The target is a stress-response A/B barrel domain-containing protein from leotiomyceta, possibly just one domain of it. The binder, an antibody Fv, was modelled against a mostly helical patch bordered by a strand.

Target sequence: MGGKILRVTMFKIPGKENQLKLAENYKKLSTEALKDGKPYILSLQAGPTIEDSRSNGFTFVAKTEFASLEDMKYYDDEDQVHLSLKKTALQMNIQEIVILYAEPLVTL

Starting Fv: VH: EVTLKESGPALVKPTQTLTLTCTFSGFSLSTIDVGVGWIRQPPGKALEWLANIYWNESLGYNPSLKNRLTISKDTSKNQVVLTMTNMDPVDTATYYCARRYFLGYDVWGQGTMVTVSS VL: DIQMTQSPSSLSASVGDRVTITCLASEDVYFTVAWYQQKPGKAPKLLIYAVDLLQSGVPSRFSGSGSGTDYTLTISSLQPEDFATYYCQQSYNKTGTFGGGTKVEIK

The two are predicted to dock like this:
């Protein structure tokens, strides 16, 4: 049962400019994030949400996938590219962040 | 309003185990990038970081003390507990718990003085 | 173990002076440095986190800078309430080492 971790992070960020700046930081993350000198993020997709009232005001979404819970904790606590993204994001007037993560039971 | 309060014995004998409890309110330890840590200060001396527990269950210990320290949380009680084994008179200090938000301890308890003597 | 060497250990200054305090880390601690103020008998108060981000409610005369191993707290115009002890702290790799402190005294 221990396996891949699917993680979804949702942001309430007013202003398209800040949303696009966040996307650029996720692009940097996708190319530069390393663990022991090697890529460890299995997949990364991120961007502004398409407007829909069911989104409850969330304006940006990122989807990341990891091989293990340990890799996700490294991403949170130790990855310097991700920590730099968090520092930049603090300056974007973020109103709310939600993180959900799970072991996928269904994969296409 | 965020508050933290330390509780535990004011006097401990050498070799005993110290157990300190941090009871907090006004925040949840499930909030992203939130942690609770312990810092001590011997009388007239510098701050010394002891341990931290994070929202994602990650732990951090002072490397020079890690064999003596255990930190845990009870989210149902809004508590964080520190145990420190084999106490010695040099461990006499004020012990603080503090909330960590992202990369800083932004709210501190008032501290509790622990004296280690026979 | 990551060490933080804080200097000076004490200094004397007058109201209105520009004060700088430095911390040298024993290895790269990236942007994990915070600065605290502590007055006698009180818990520390966070001033700066992530090198240069000002904590809410902290006056803008406080600023932080640095990278790699070298970090600085600056007080641009010292006020009477700023006479206190200041500590740096790093938070790299789930550690939390404090510097030895700098006592700022009235001249």
């Amino acid at each position: 049962m221990g396996g891949k971790i699917l993680r979804v992070t949702m942001f309430k960020i007013p202003g398209k400019e800040n949303q696009l700046k966040l996307a650029e930081n996720y692009k940097k993350l996708s190319t530069e994030a390393l663990k022991d000198g090697k890529p460890y993020i299995l997949s990364l997709q991120a961007g502004p949400t398409i407007e829909d009232s069911r989104s409850n005001g969330f304006t940006f979404v990122a989807k990341t996938e990891f091989a293990s819970l340990e890799d996700m904790k490294y991403y949170d606590d130790e990855d310097q590219v991700h920590l730099s993204l968090k520092k930049t994001a603090l300056q974007m007037n973020i109103q709310e962040i939600v993180i959900l993560y799970a072991e996928p039971l269904v994969t296409l | 309003e965020v508050t933290l309060k330390e509780s535990g014995p004011a006097l401990v004998k050498p070799t005993q185990t110290l157990t300190l409890t941090c009871t907090f309110s006004g925040f949840s330890l499930s909030t992203i990038d939130v942690g609770v840590g312990w810092i001590r200060q011997p009388p007239g001396k510098a701050l010394e970081w002891l341990a931290n527990i994070y929202w994602n269950e990650s732990l951090g210990y002072n490397p020079s003390l890690k064999n003596r320290l255990t930190i845990s949380k009870d989210t149902s009680k809004n508590q964080v507990v520190l145990t420190m084994t084999n106490m010695d008179p040099v461990d006499t200090a004020t012990y603080y718990c503090a909330r960590r938000y992202f990369l800083g301890y932004d709210v501190w308890g008032q501290g509790t003085m622990v004296t280690v003597s026979s | 173990d990551i060490q933080m060497t804080q200097s000076p250990s004490s200094l004397s200054a007058s109201v209105g002076d520009r004060v700088t305090i430095t911390c040298l880390a024993s290895e790269d601690v990236y942007f994990t440095v915070a600065w605290y103020q502590q007055k006698p008998g009180k818990a520390p108060k966070l001033l700066i986190y992530a090198v240069d981000l000002l904590q809410s409610g902290v006056p803008s005369r406080f600023s932080g800078s640095g990278s790699g191993t070298d970090y600085t707290l600056t007080i641009s115009s010292l006020q009477p309430e700023d006479f206190a002890t200041y500590y740096c702290q790093q938070s790299y790799n789930k550690t939390g080492t404090f510097g030895g402190g700098t006592k700022v005294e009235i001249k």

Numbering is sequential along each chain, with no antibody scheme applied. On the target, the site ran from acidic Asp76, Asp77 and Glu78 to basic Lys86 and Lys87, with Leu83, Leu90, Ile97 and Ile99 supplying hydrophobic surface. All structures and binding outcomes here were computed, and none was measured.

## VH N56T

Asn56 in CDR-H2 hydrogen-bonded to target Asp77. With threonine there, predicted affinity increased greatly, and this became the working design. Thr56 kept the hydrogen bond and also packed against target Asp76 and Asp77. Its hydroxyl and methyl groups probably let it do both jobs, outweighing some packing lost at VH Ile32 and VL Lys94.

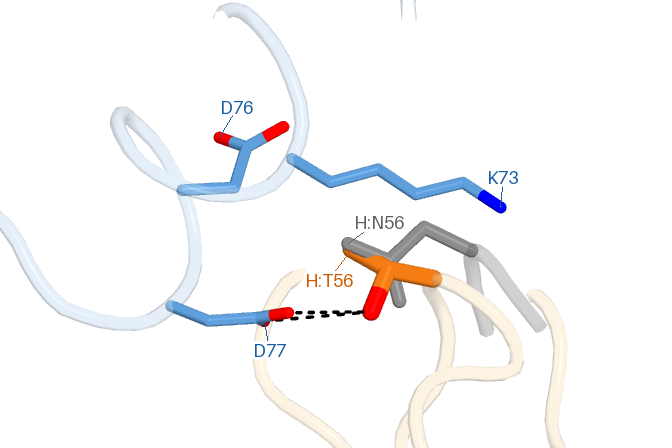
VH N56T, with the old side chain gray, the new one orange, and target Lys73, Asp76 and Asp77 blue. Each close-up shows one of several predicted models, with close polar atoms joined by dashes; the text goes by what most predictions agree on, which may be fewer bonds.

## VL A50V

Ala50 in CDR-L2 lay against target Lys87 and made a backbone hydrogen bond to it. Valine came out behind in the prediction. Both interactions survived, so the contacts don't explain the loss, though branching close to the backbone may fit poorly here.

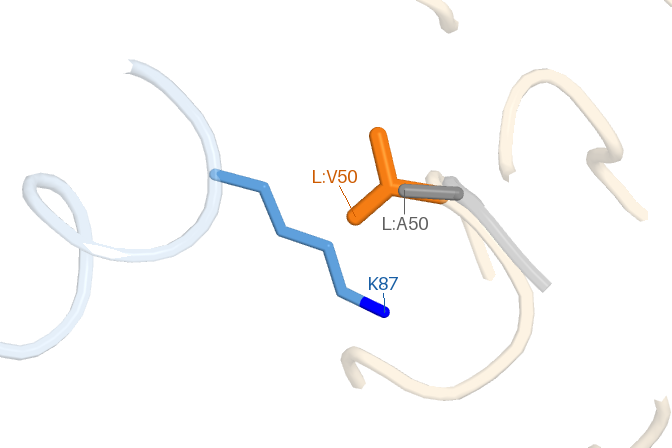
VL A50V beside target Lys87.

## VL A50D

The same alanine against target Lys87 was changed to aspartate. This variant was predicted to bind far more weakly. Its placement on the target was too uncertain to read contacts from. One possibility is that a carboxylate is costly to bury here, even near a lysine.

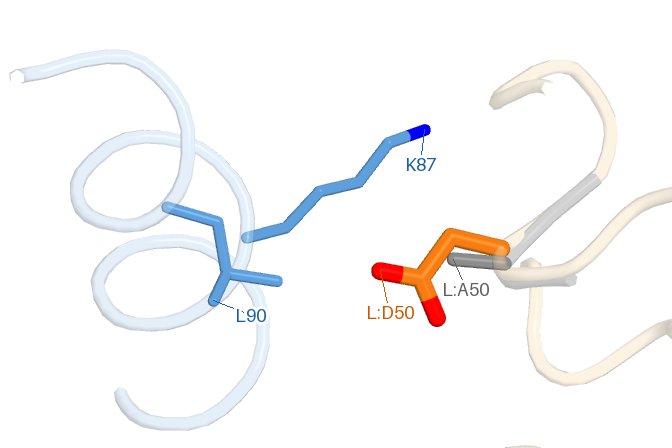
VL A50D laid onto the earlier design's pose, with target Lys87 and Leu90.

## VH I32Y

Ile32 in CDR-H1 rested on the target's strand residues Ile97 and Ile99. The predicted effect of tyrosine was negative. Tyr32 left Ile97, contacted target Lys86 and Ile99, and hydrogen-bonded to Asp76 and Lys86. Accommodating the bulky ring may have cost more than those bonds returned.

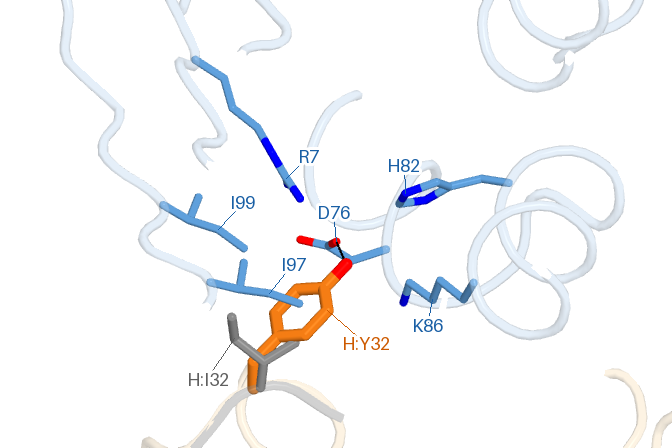
VH I32Y among target Asp76, Lys86, Ile97 and Ile99.

## VH Y54L

Tyr54 in CDR-H2 only grazed target Asp77. Leucine came out ahead in the prediction and joined the working design. Leu54 packed against Asp77, while VH Ser58 lost its hydrogen bond to that residue. Leucine's shape seemingly suited the space better than the ring did.

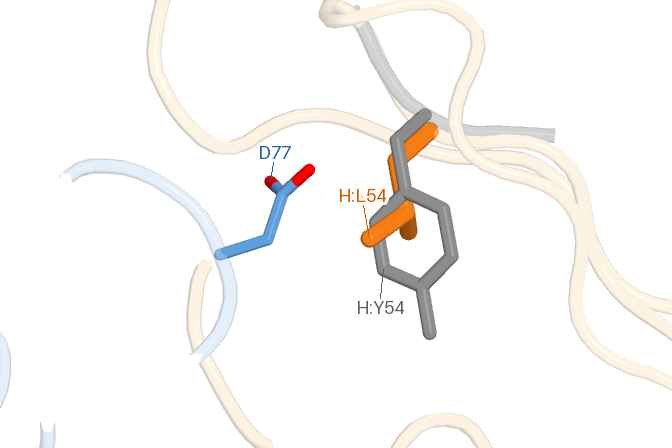
VH Y54L next to target Asp77.

## VL F31I

Phe31 in CDR-L1 contacted target Leu83 and Ser84. The isoleucine variant was predicted to bind more tightly, and the mutation was carried forward. Ile31 kept Leu83 and exchanged Ser84 for target Lys87, whose long hydrocarbon stem is plausibly a better partner for a nonpolar side chain.

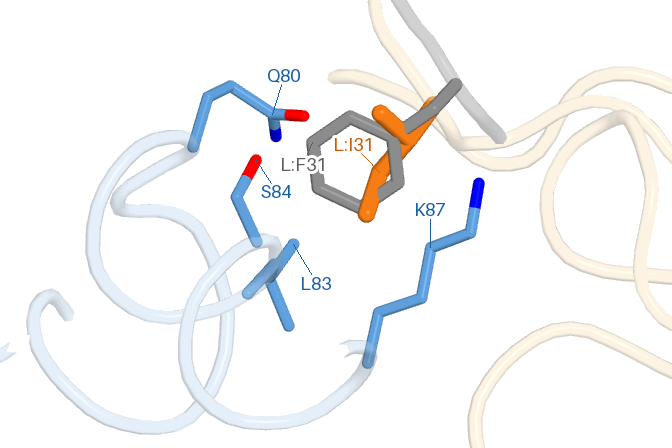
VL F31I with target Gln80, Leu83, Ser84 and Lys87.

## VL L53P

Leu53 in CDR-L2 also leaned on target Lys87. Predicted affinity decreased with proline. Pro53 still touched Lys87, so the cause may lie in the loop itself, since proline restricts the backbone and removes an amide hydrogen.

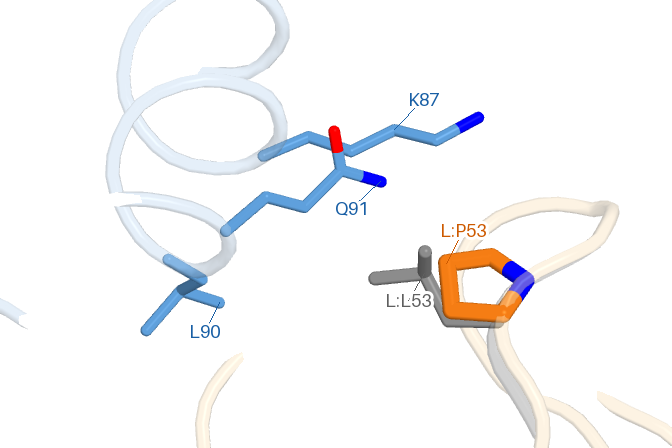
VL L53P near target Lys87, Leu90 and Gln91.

## VH D33W

Asp33 in CDR-H1 sat against target Lys86 and formed a salt bridge with it. Tryptophan fell behind the working design in the prediction. It covered target Lys86, Leu90 and Ile97, but the broader packing apparently could not replace the charge pair.

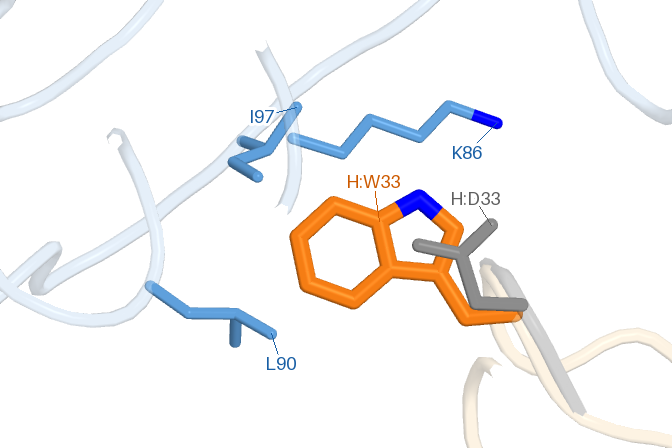
VH D33W with target Lys86, Leu90 and Ile97.

## VL Y30H

Tyr30 in CDR-L1 lay against target Gln80. Histidine left predicted affinity about the same, so tyrosine stayed. His30 made the same contact, suggesting that a smaller ring was sufficient.

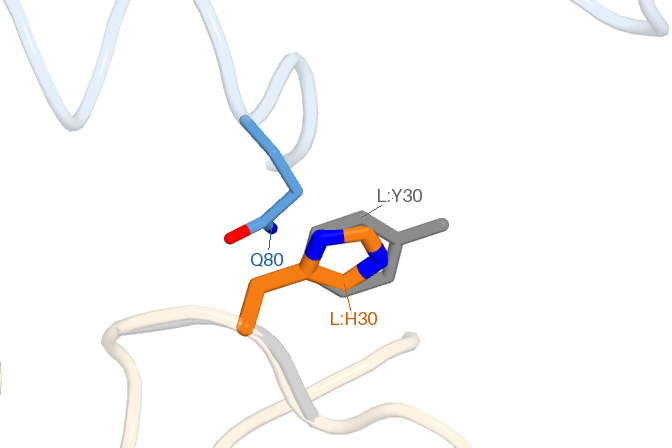
VL Y30H beside target Gln80.

## VL A50M

Methionine replaced Ala50, which touched target Lys87 and bonded to it through the backbone. The predicted effect was roughly neutral, and alanine was retained. Met50 preserved both interactions and reached target Leu83 and Leu90, but among other shifts, VH Phe102 lost contact with Leu83 and Lys87. The flexible side chain probably fitted by taking over surface that was already covered.

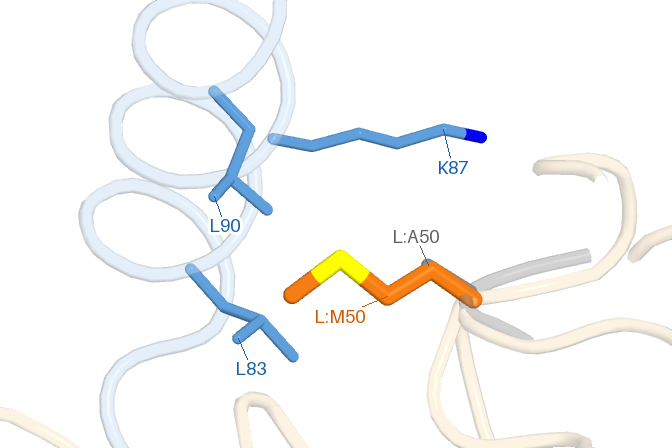
VL A50M with target Leu83, Lys87 and Leu90.

## VH R100N

Arg100 in CDR-H3 had no consistent contact with the target. The asparagine variant was predicted to bind more weakly. Asn100 had none either, so direct contacts offer no explanation. The arginine may help support the loop's shape.

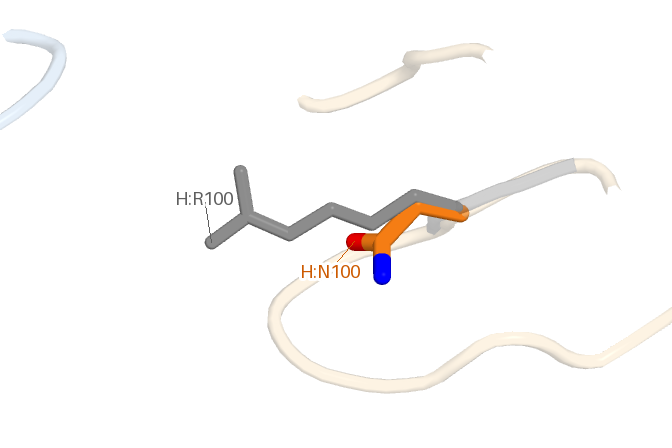
VH R100N, with no target residue close enough to be drawn.

## VL Y30W

Tyr30, the neighbour of target Gln80, was enlarged to tryptophan. The variant came out about level in the prediction and was not adopted. Trp30 still met Gln80, and VL Lys94 gained a salt bridge to target Glu78. Ring size seemed to matter little here.

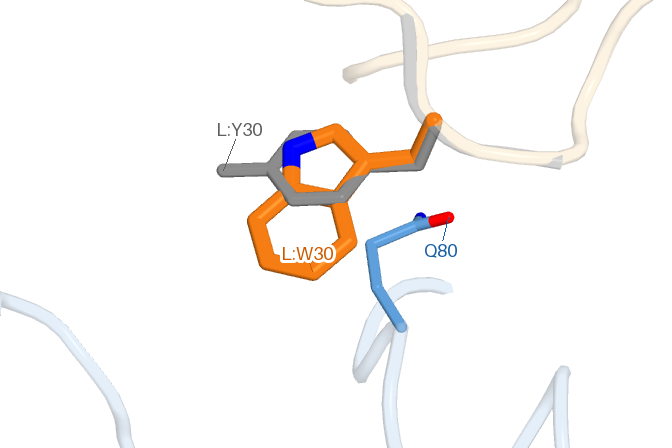
VL Y30W beside target Gln80.

## VH F102V

Phe102 in CDR-H3 spanned target Leu83, Lys86, Lys87 and Leu90. Valine lowered predicted affinity. Of those residues, Val102 reached only Leu90, although VH Leu103 picked up Leu83. Valine was probably too short to cover this patch of leucines and lysine stems.

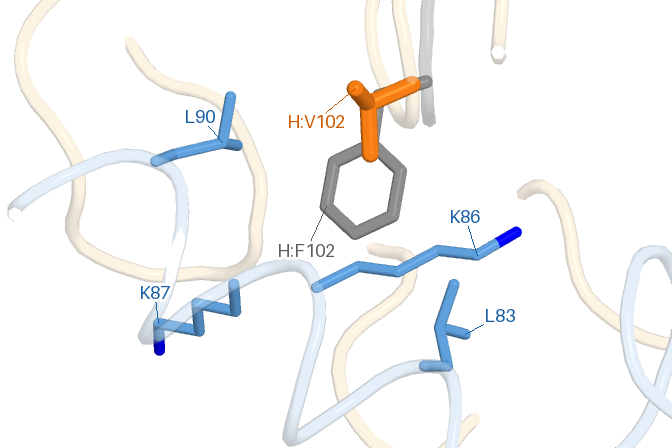
VH F102V with target Leu83, Lys86, Lys87 and Leu90.

## VH T56Y

Thr56 packed against target Asp76 and Asp77 and hydrogen-bonded to the latter. Tyrosine had a negative predicted effect. Tyr56 instead met target Leu69 and Lys73, with a backbone hydrogen bond to Lys73, and VH Asp33 ended up near the like-charged target Asp76. The ring likely could not fit threonine's niche and shifted the binder.

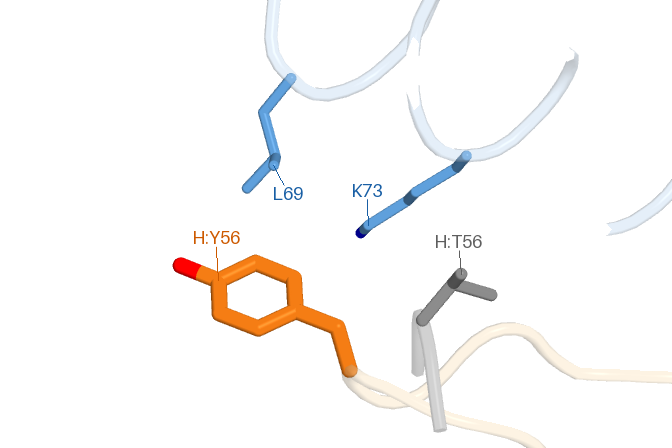
VH T56Y with target Leu69 and Lys73, the old binder laid onto the new pose.

## VH L54I

Leu54, resting on target Asp77, was swapped for its isomer. Isoleucine came out behind in the prediction. It still touched Asp77, and VL Lys94 gained a salt bridge to target Glu78, but VH Asp33 lost its packing against target Lys86. Moving the branch nearer the backbone may have altered how the loops were seated.

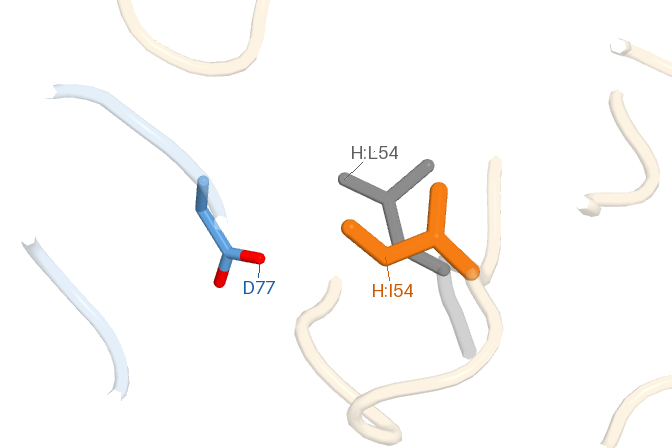
VH L54I next to target Asp77.

## VH D33K

This mutation reversed the charge of Asp33, the salt-bridge partner of target Lys86. Predicted affinity decreased sharply. Lys33 merely brushed target Ile99, the bridge was gone, and VH Ile32 came away from target Ile97 and Ile99. Repulsion from Lys86 would plausibly explain a larger loss than with tryptophan.

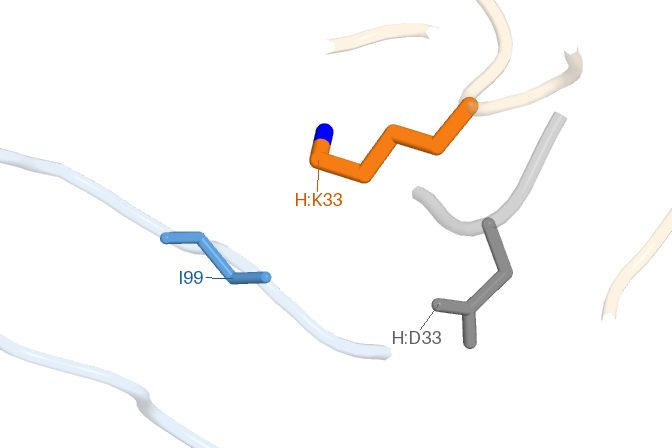
VH D33K with target Ile99, the old binder laid onto the new pose.

## VH I32N

Asparagine replaced Ile32, which lay on target Ile97 and Ile99. Predicted binding was essentially unchanged, and isoleucine stayed. Asn32 only skimmed target Asp76, Lys86 and Ile99, while VH Trp55 gained contact with target Asp77. Either the strand packing contributed little or that gain offset its loss.

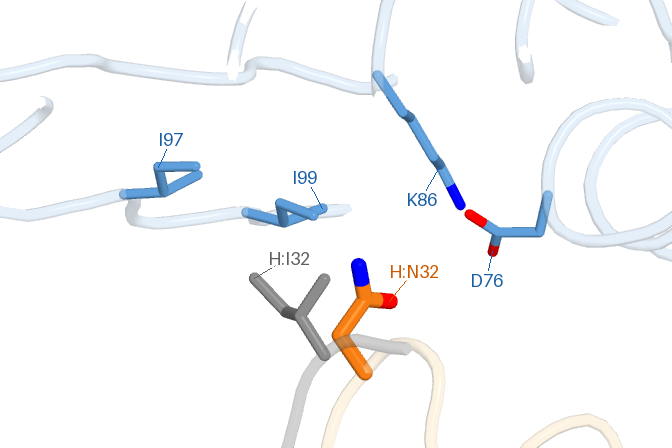
VH I32N among target Asp76, Lys86, Ile97 and Ile99.

## The resulting design and the target's preferences

The best design combined VH Y54L+N56T with VL F31I. It was predicted to bind far more tightly than the start, with a confidently modelled interface.

Final Fv: VH: EVTLKESGPALVKPTQTLTLTCTFSGFSLSTIDVGVGWIRQPPGKALEWLANILWTESLGYNPSLKNRLTISKDTSKNQVVLTMTNMDPVDTATYYCARRYFLGYDVWGQGTMVTVSS VL: DIQMTQSPSSLSASVGDRVTITCLASEDVYITVAWYQQKPGKAPKLLIYAVDLLQSGVPSRFSGSGSGTDYTLTISSLQPEDFATYYCQQSYNKTGTFGGGTKVEIK

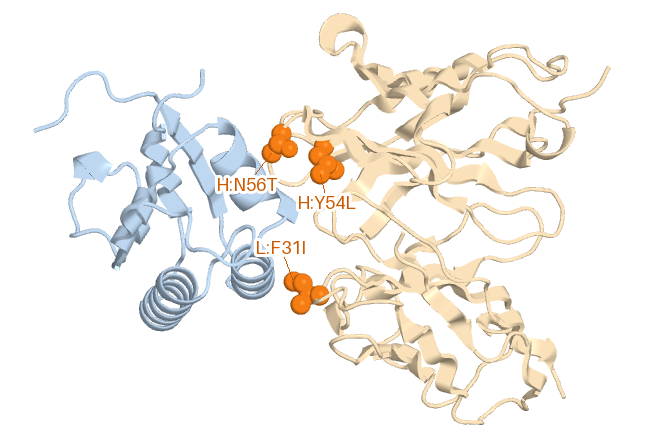
The final complex, with the target pale blue, the binder pale orange and side chains that differ from the start as orange spheres.

At target Asp76 and Asp77, the predictions favored a close fit from CDR-H2: threonine at VH 56 to pack and hydrogen-bond, and leucine at VH 54. Across target Leu83, Lys86, Lys87 and Leu90, they favored nonpolar cover from phenylalanine at VH 102 and isoleucine at VL 31, plus aspartate at VH 33 to pair with Lys86. VL Asp52 similarly paired with Lys87, but was never varied.

There was more freedom at VL 30, which accepted other aromatic rings, at VH 32, which accepted asparagine, and at VL 50, which accepted methionine. The changes most disfavored in the predictions were lysine at VH 33 and aspartate at VL 50. The predictions also argued against tyrosine at VH 32 or 56, tryptophan at VH 33, beta-branching at VL 50 or VH 54, proline at VL 53, and shortening VH Phe102 or VH Arg100, even though that arginine had no stable partner on the target.